Tuning a minibinder against a bacterial cupin domain

A tryptophan is the most distinctive residue of this site on a bacterial cupin type-2 domain-containing protein. Its broad ring belongs to a largely hydrophobic patch of beta strands, bordered by loops that carry prolines, a serine and a glutamate.

Target sequence: MRVVMGGDRNSTYGGLFTGQVELEMLNETPADSEPDTARVHFSDGAVTNWHHHPGGQLLFVVSGRGRVGTRDDASISLEPGTLVVAPPDEAHWHGAASGVDCTMLAVTWGTTCWHDEVPDLGG

Starting minibinder, 67 residues: SNDAGLSPEEREEKRVLRMFARALRRFIQMLEDEMKVELDEKLLEGLMRRKKGAQEILQQAEEAIAQ

This is the structural model for those sequences.
Amino acid sequence: MRVVMGGDRNSTYGGLFTGQVELEMLNETPADSEPDTARVHFSDGAVTNWHHHPGGQLLFVVSGRGRVGTRDDASISLEPGTLVVAPPDEAHWHGAASGVDCTMLAVTWGTTCWHDEVPDLGG
Amino acid sequence: SNDAGLSPEEREEKRVLRMFARALRRFIQMLEDEMKVELDEKLLEGLMRRKKGAQEILQQAEEAIAQ
Repeated sequence: MRVVMGGDRNSTYGGLFTGQVELEMLNETPADSEPDTARVHFSDGAVTNWHHHPGGQLLFVVSGRGRVGTRDDASISLEPGTLVVAPPDEAHWHGAASGVDCTMLAVTWGTTCWHDEVPDLGG
Repeated sequence: SNDAGLSPEEREEKRVLRMFARALRRFIQMLEDEMKVELDEKLLEGLMRRKKGAQEILQQAEEAIAQ
């Protein structure tokens, strides 16, 4: 199954983003205890809102340059080959580094809980 | 499973899958190490659930690489 978001929201995440984001569901399960897998492309510094996952999330950087933040850590730069381990219920945001694209594989347990809060990217 | 005859894009996708599989193996090992010392039953259940899910995704990645 493929889901593309460029202003259209057609994914199981119901995601909230700043900028252009395309999402392709690679594996989707009906059980909350089993993870979903998606390929997510963030264009030109695009990022998610703050959100959390009841069962946690893995983010693997495929290409480009990424960034991720938590309440405790300012924006952290991510390189291809990096695996981010977001623990259950930890609020975070992620996306492409400023001015570049980033593609990630996202493995997500549970229904994502999106916050209305956009991350403060500086400036 | 034969990289000869793959387009550049297909070859790159398999390279990415191999890197992802390697990362998943390291993540699974990290969970196994944490499970050895975790005493809280609820936290242990969460670790086991994530390990199982990661193992299933690893198997899918390995199958795709082999194709």

All structures here are computed, and every effect on binding comes from a calculation rather than a measurement.

The starting binder meets the target with two helices. From helix 1, M19, F20 and A23 gather around the target's F60, with F20 also reaching target L105 and A23 reaching target L83. The binder's F27 rests on target L58 and V85. From helix 2, R49 lies against target S33, R50 against target P88 and the tryptophan, W109, and I57 against target V107. The binder's E56 sits near the target's E34.

Each variant is made from the current lead, the best design so far, and compared with it. Mutations always refer to the binder.

1. M19Y+R50F is expected to reduce affinity sharply. In the starting design, M19 on helix 1 leans on target F60, while R50 on helix 2 lies against target P88 and W109. Aromatic rings might seem good partners for these residues, but the variant has no reliable modelled placement on the target, so its contacts cannot be read. Either mutation could be responsible.

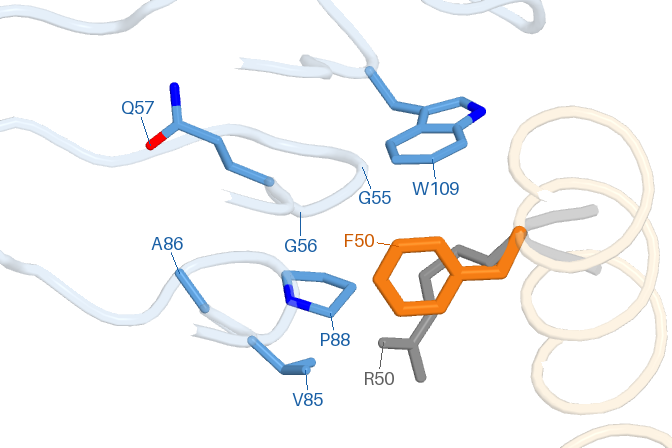
R50F near target G55, P88 and W109, with the old side chain in gray, the new one in orange and the target's residues in blue. Only one of the repeated predictions is pictured each time, with dashes for its possible hydrogen bonds; a bond that most other predictions lack is treated as absent in the text.

2. With R50M alone, predicted affinity is far lower. Methionine is long and flexible enough that it might replace arginine against target P88 and W109, yet the binding mode becomes uncertain. This suggests that the position needs arginine's flat, positively charged tip, which can stack on rings and donate hydrogen bonds.

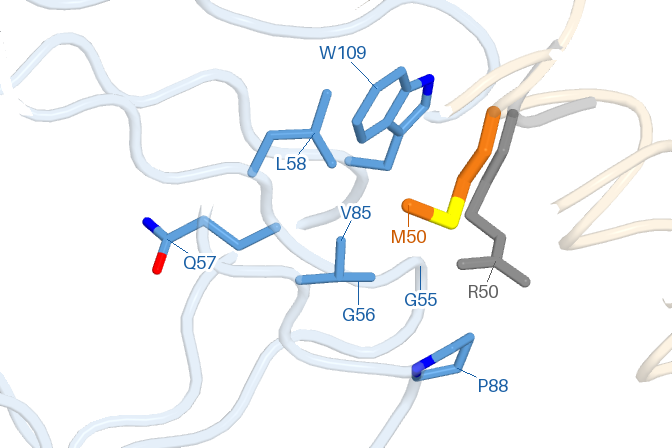
R50M beside target G55, L58, P88 and W109.

3. F27Y is expected to enhance affinity greatly. On helix 1, tyrosine covers target L58 and V85 just as phenylalanine does, and its added hydroxyl has no evident hydrogen-bond partner. Elsewhere, binder E56 no longer sits close to the like charge of target E34. That relief may help, but the local contacts do not explain so large a gain. This variant becomes the current lead, and Y27 is carried forward.

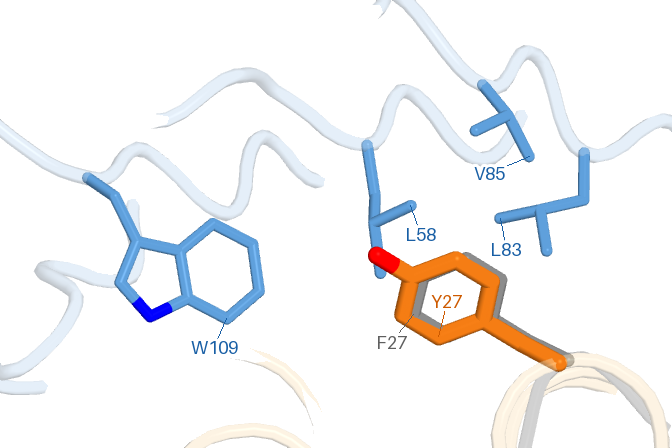
F27Y among target L58, L83, V85 and W109.

4. Predicted affinity is much lower for A23G+Y27L. In the current lead, A23 fits against target F60 and L83, and Y27 covers target L58 and V85. With both changed, the binder cannot be placed with confidence. Glycine removes a methyl group and tends to loosen a helix, while leucine gives up the aromatic face, so either could undermine helix 1.

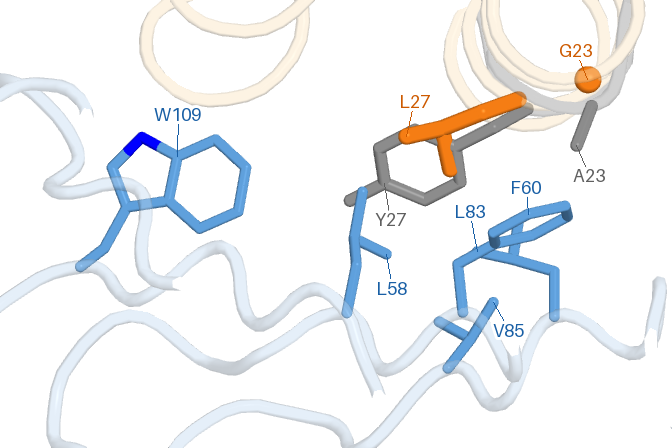
A23G+Y27L laid onto the earlier design's pose, with target L58, F60, L83, V85 and W109.

5. M19L+R50F gives a far lower predicted affinity. M19 only grazes target F60 and G81 in the current lead, whereas R50 still rests on target P88 and W109. No dependable complex emerges for the variant. The result for R50M makes the loss of arginine the likelier cause, though the leucine's effect is not separated out.

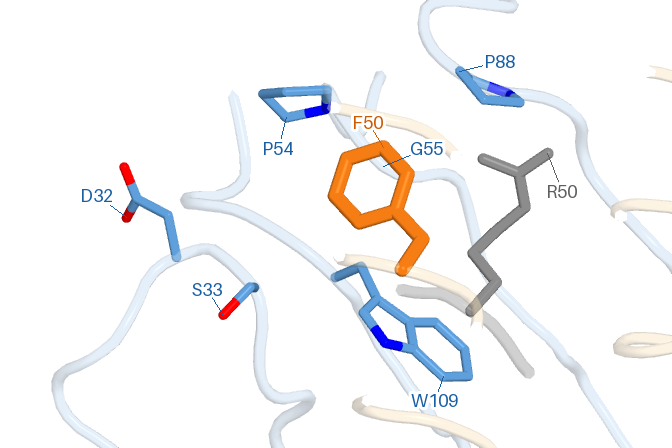
R50F with target S33, G55, P88 and W109.

6. Q60V is expected to reduce affinity by a wide margin. The binder's Q60, on helix 2, just brushes target N27, and valine instead settles against target M1 and V3. The added packing does not account for the loss. One possibility is that this peripheral position is better served by glutamine, which is flexible and sits comfortably in a helix.

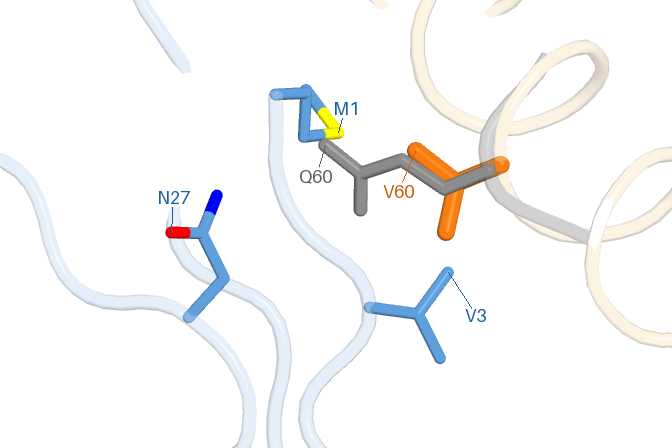
Q60V near target M1, V3 and N27.

7. For F20I, predicted affinity is much lower. The phenylalanine on helix 1 spans target F60 and L105, and with isoleucine the model finds no convincing bound arrangement. Both side chains are hydrophobic, so the likely difference is shape: a shorter, branched group may be unable to cover the surface that a flat ring does.

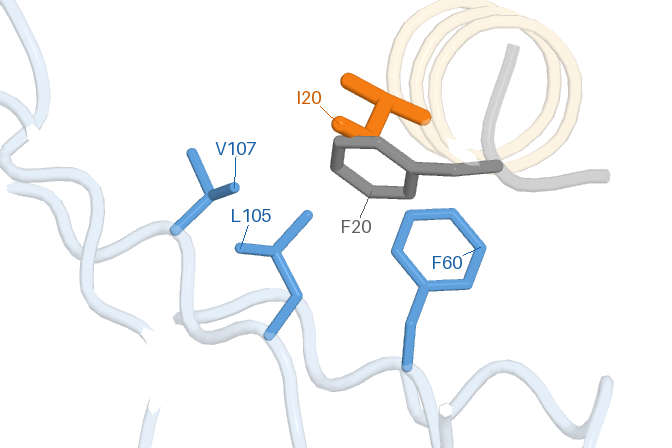
F20I facing target F60, L105 and V107.

8. M30E+Q60H is expected to reduce affinity substantially. M30 on helix 1 lightly touches target V85, and Q60 on helix 2 lightly touches target N27. Neither replacement keeps a steady contact. A negative charge near the hydrophobic patch may be costly, but such faint contacts explain little, and the two mutations cannot be judged separately.

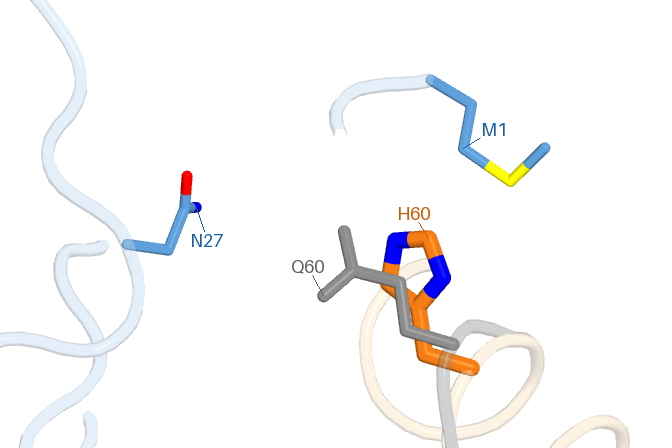
Q60H with target M1 and N27.

9. Predicted affinity falls steeply with V16K+A54L. In the current lead, V16 on helix 1 meets target V62, and A54 on helix 2 just reaches target W109. The variant's position on the target is unresolved. Lysine brings a charge to a nonpolar contact and leucine may crowd the tryptophan, so both are plausible causes.

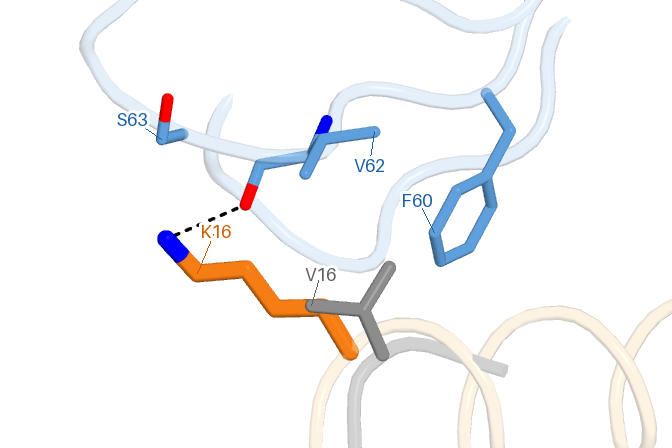
V16K near target F60, V62 and S63.

10. Y27M leaves predicted affinity far lower. Tyrosine's contact with target L58 and V85 gives way to a complex too uncertain to interpret. Together with the earlier variant containing leucine, this suggests that hydrophobicity alone is insufficient here and that these strands are better matched by a rigid aromatic ring.

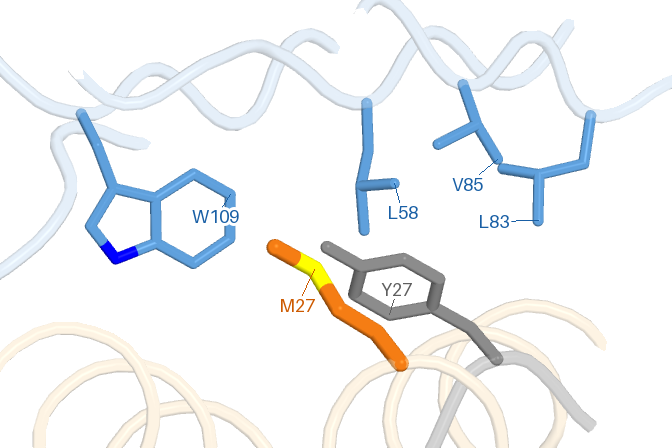
Y27M among target L58, L83, V85 and W109.

11. R49I+E56K is expected to enhance affinity. Both positions lie on helix 2. Isoleucine keeps the contact that R49 makes with target S33. E56 has no steady partner in the current lead, but lysine forms a salt bridge with target E34. Pairing opposite charges is an appealing explanation, although the isoleucine may also contribute. Both mutations join Y27 in the current lead.

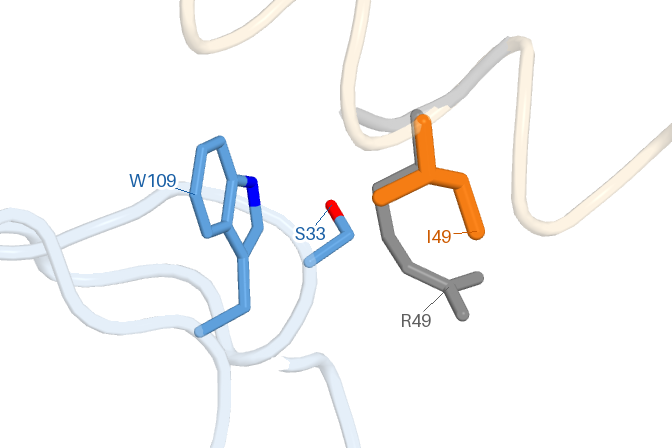
R49I beside target S33 and W109.

12. With I49H+R50V, predicted affinity is much lower. I49 rests on target S33 and its neighbor R50 on target P88 and W109, and replacing both leaves no trustworthy model of the complex. Valine lacks arginine's reach and charge, which fits the earlier losses at position 50, but histidine could share the blame.

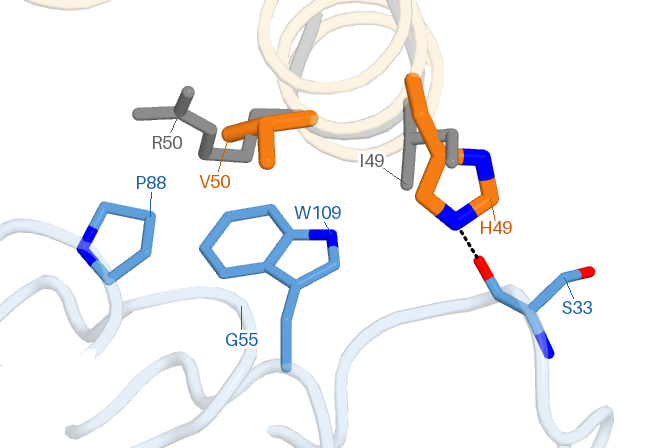
I49H+R50V with target S33, G55, P88 and W109.

13. Predicted affinity is higher for M19S+L47H. On helix 1, M19 lies against target F60 in the current lead, while the smaller serine only skims target F60 and G81. Position 47 on helix 2 has no lasting target contact as either leucine or histidine. Elsewhere, binder R50 gains a hydrogen bond to the backbone of target G55. The binder may be seated a little differently, though neither mutation can be credited alone. Both are carried forward in the current lead.

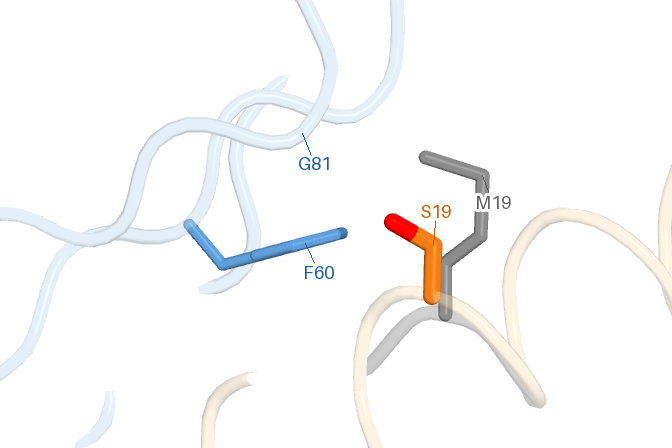
M19S next to target F60 and G81.

14. F20I+R50E is expected to reduce affinity severely. It removes the ring that spans target F60 and L105, along with the arginine that bonds to target G55 and lies on target P88 and W109. No reliable placement remains. F20I is already damaging by itself in an earlier lead, so this pair says little about glutamate alone.

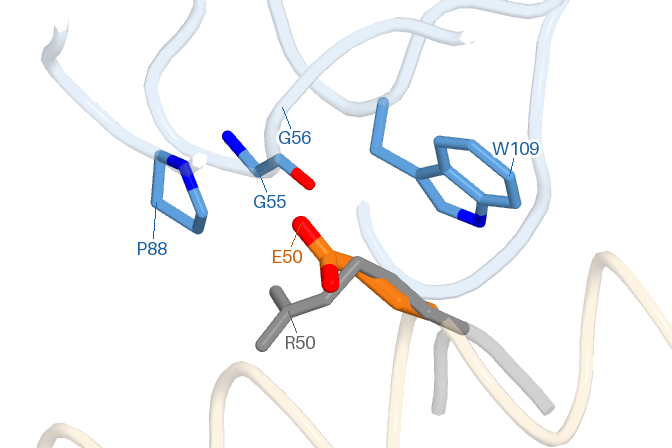
R50E near target G55, G56, P88 and W109.

15. F20P brings a large drop in predicted affinity. Proline still touches target F60 and L105, but binder V16 loses its contact with target V62, while binder I57 gains one with target T37. Proline offers less surface than phenylalanine and lacks the backbone hydrogen that a helix uses for bonding, so it may both thin the packing and distort helix 1.

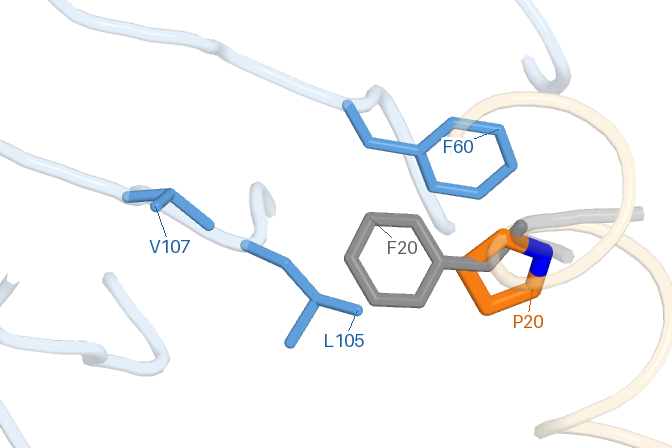
F20P facing target F60, L105 and V107.

16. For R15V+I57Y, predicted affinity is far lower. Position 15 on helix 1 makes no steady target contact before or after. On helix 2, tyrosine keeps isoleucine's contact with target V107, adds one with target P35 and forms a hydrogen bond to target T37. These richer contacts do not explain the result. The bulky ring may strain the fit, or valine may weaken helix 1.

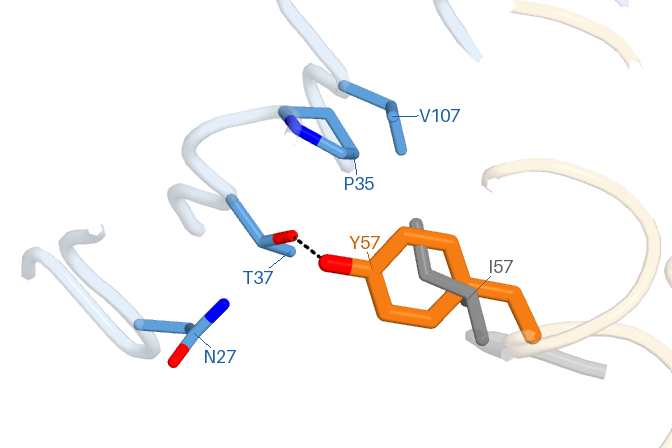
I57Y among target N27, P35, T37 and V107.

17. R50E on its own is expected to reduce affinity greatly. Arginine bonds to the backbone of target G55 and lies against target P88 and W109, whereas the glutamate variant has no well-defined binding mode. A shorter, negatively charged side chain cannot donate a hydrogen bond to a backbone carbonyl, and it is probably a poor partner for tryptophan's electron-rich face.

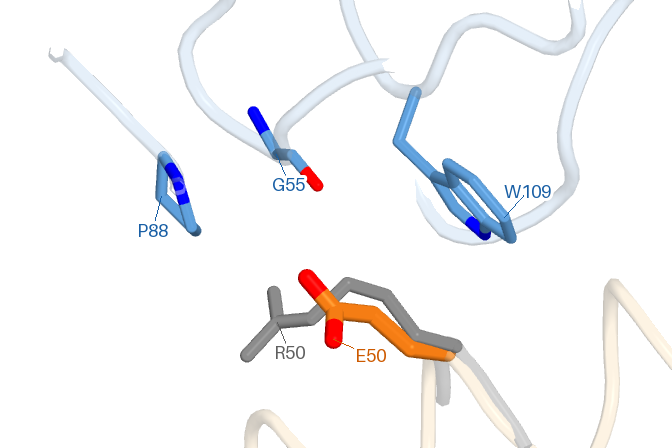
R50E beside target G55, P88 and W109.

18. With R50V alone, predicted affinity is much lower. Arginine's contacts with target G55, P88 and W109 again give way to an uncertain complex, this time without the accompanying I49H. Valine is probably too short to span this loop and strand, and it has no polar tip to offer the backbone. The current lead stands.

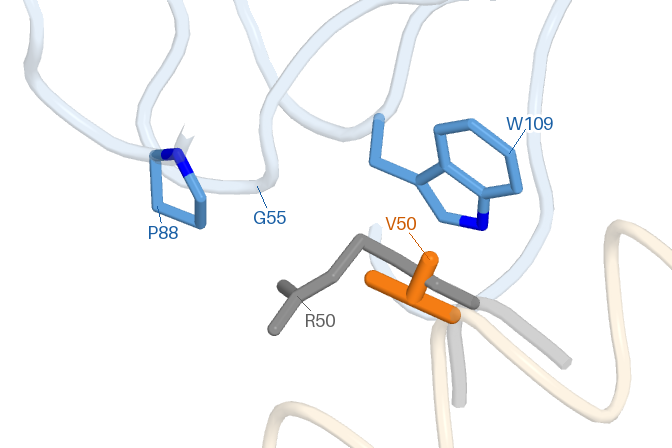
R50V beside target G55, P88 and W109.

The best design overall is variant 13, which carries M19S+F27Y+L47H+R49I+E56K relative to the start. Its predicted affinity is far higher than the starting design's, and its interface is modelled with confidence.

Final sequence: SNDAGLSPEEREEKRVLRSFARALRRYIQMLEDEMKVELDEKLLEGHMIRKKGAQKILQQAEEAIAQ

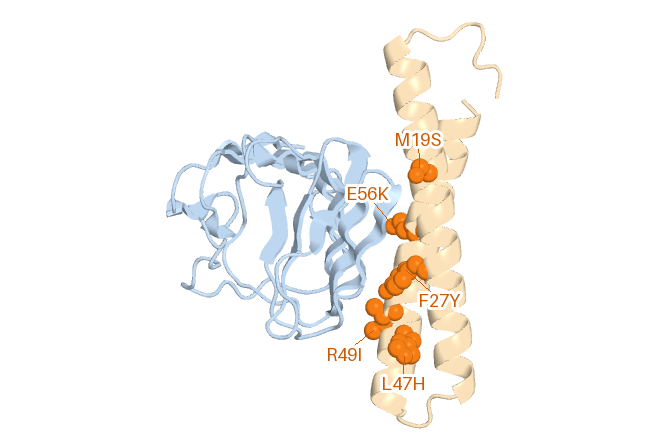
The whole final complex, with the target in pale blue, the binder in pale orange and the side chains that differ from the start as orange spheres.

The predictions favor a binder that covers the target's hydrophobic strands with side chains of the appropriate shape. On helix 1, that means phenylalanine at position 20 against target F60 and L105, and an aromatic ring at 27, preferably tyrosine, against target L58 and V85. Binder V16 on target V62 and binder A23 on target F60 and L83 complete this face, although neither is varied alone.

On helix 2, the predictions favor arginine at position 50, where it lies on target P88 and W109 and bonds to the backbone of target G55. Isoleucines at 49 and 57 meet target S33 and V107, respectively. Lysine at 56 complements the charge of target E34, but its salt bridge is not among the final design's steady contacts. Binder I49 with K56, and S19 with H47, are supported only as pairs.

The clearest things to avoid are replacing the binder's R50, giving up the rings at positions 20 and 27, and putting valine at position 60. Charges at binder positions 16 and 30 and extra bulk at 54 and 57 are also suspect, on the weaker evidence of paired mutations. New contacts at the edge of this site do not by themselves mean higher predicted affinity.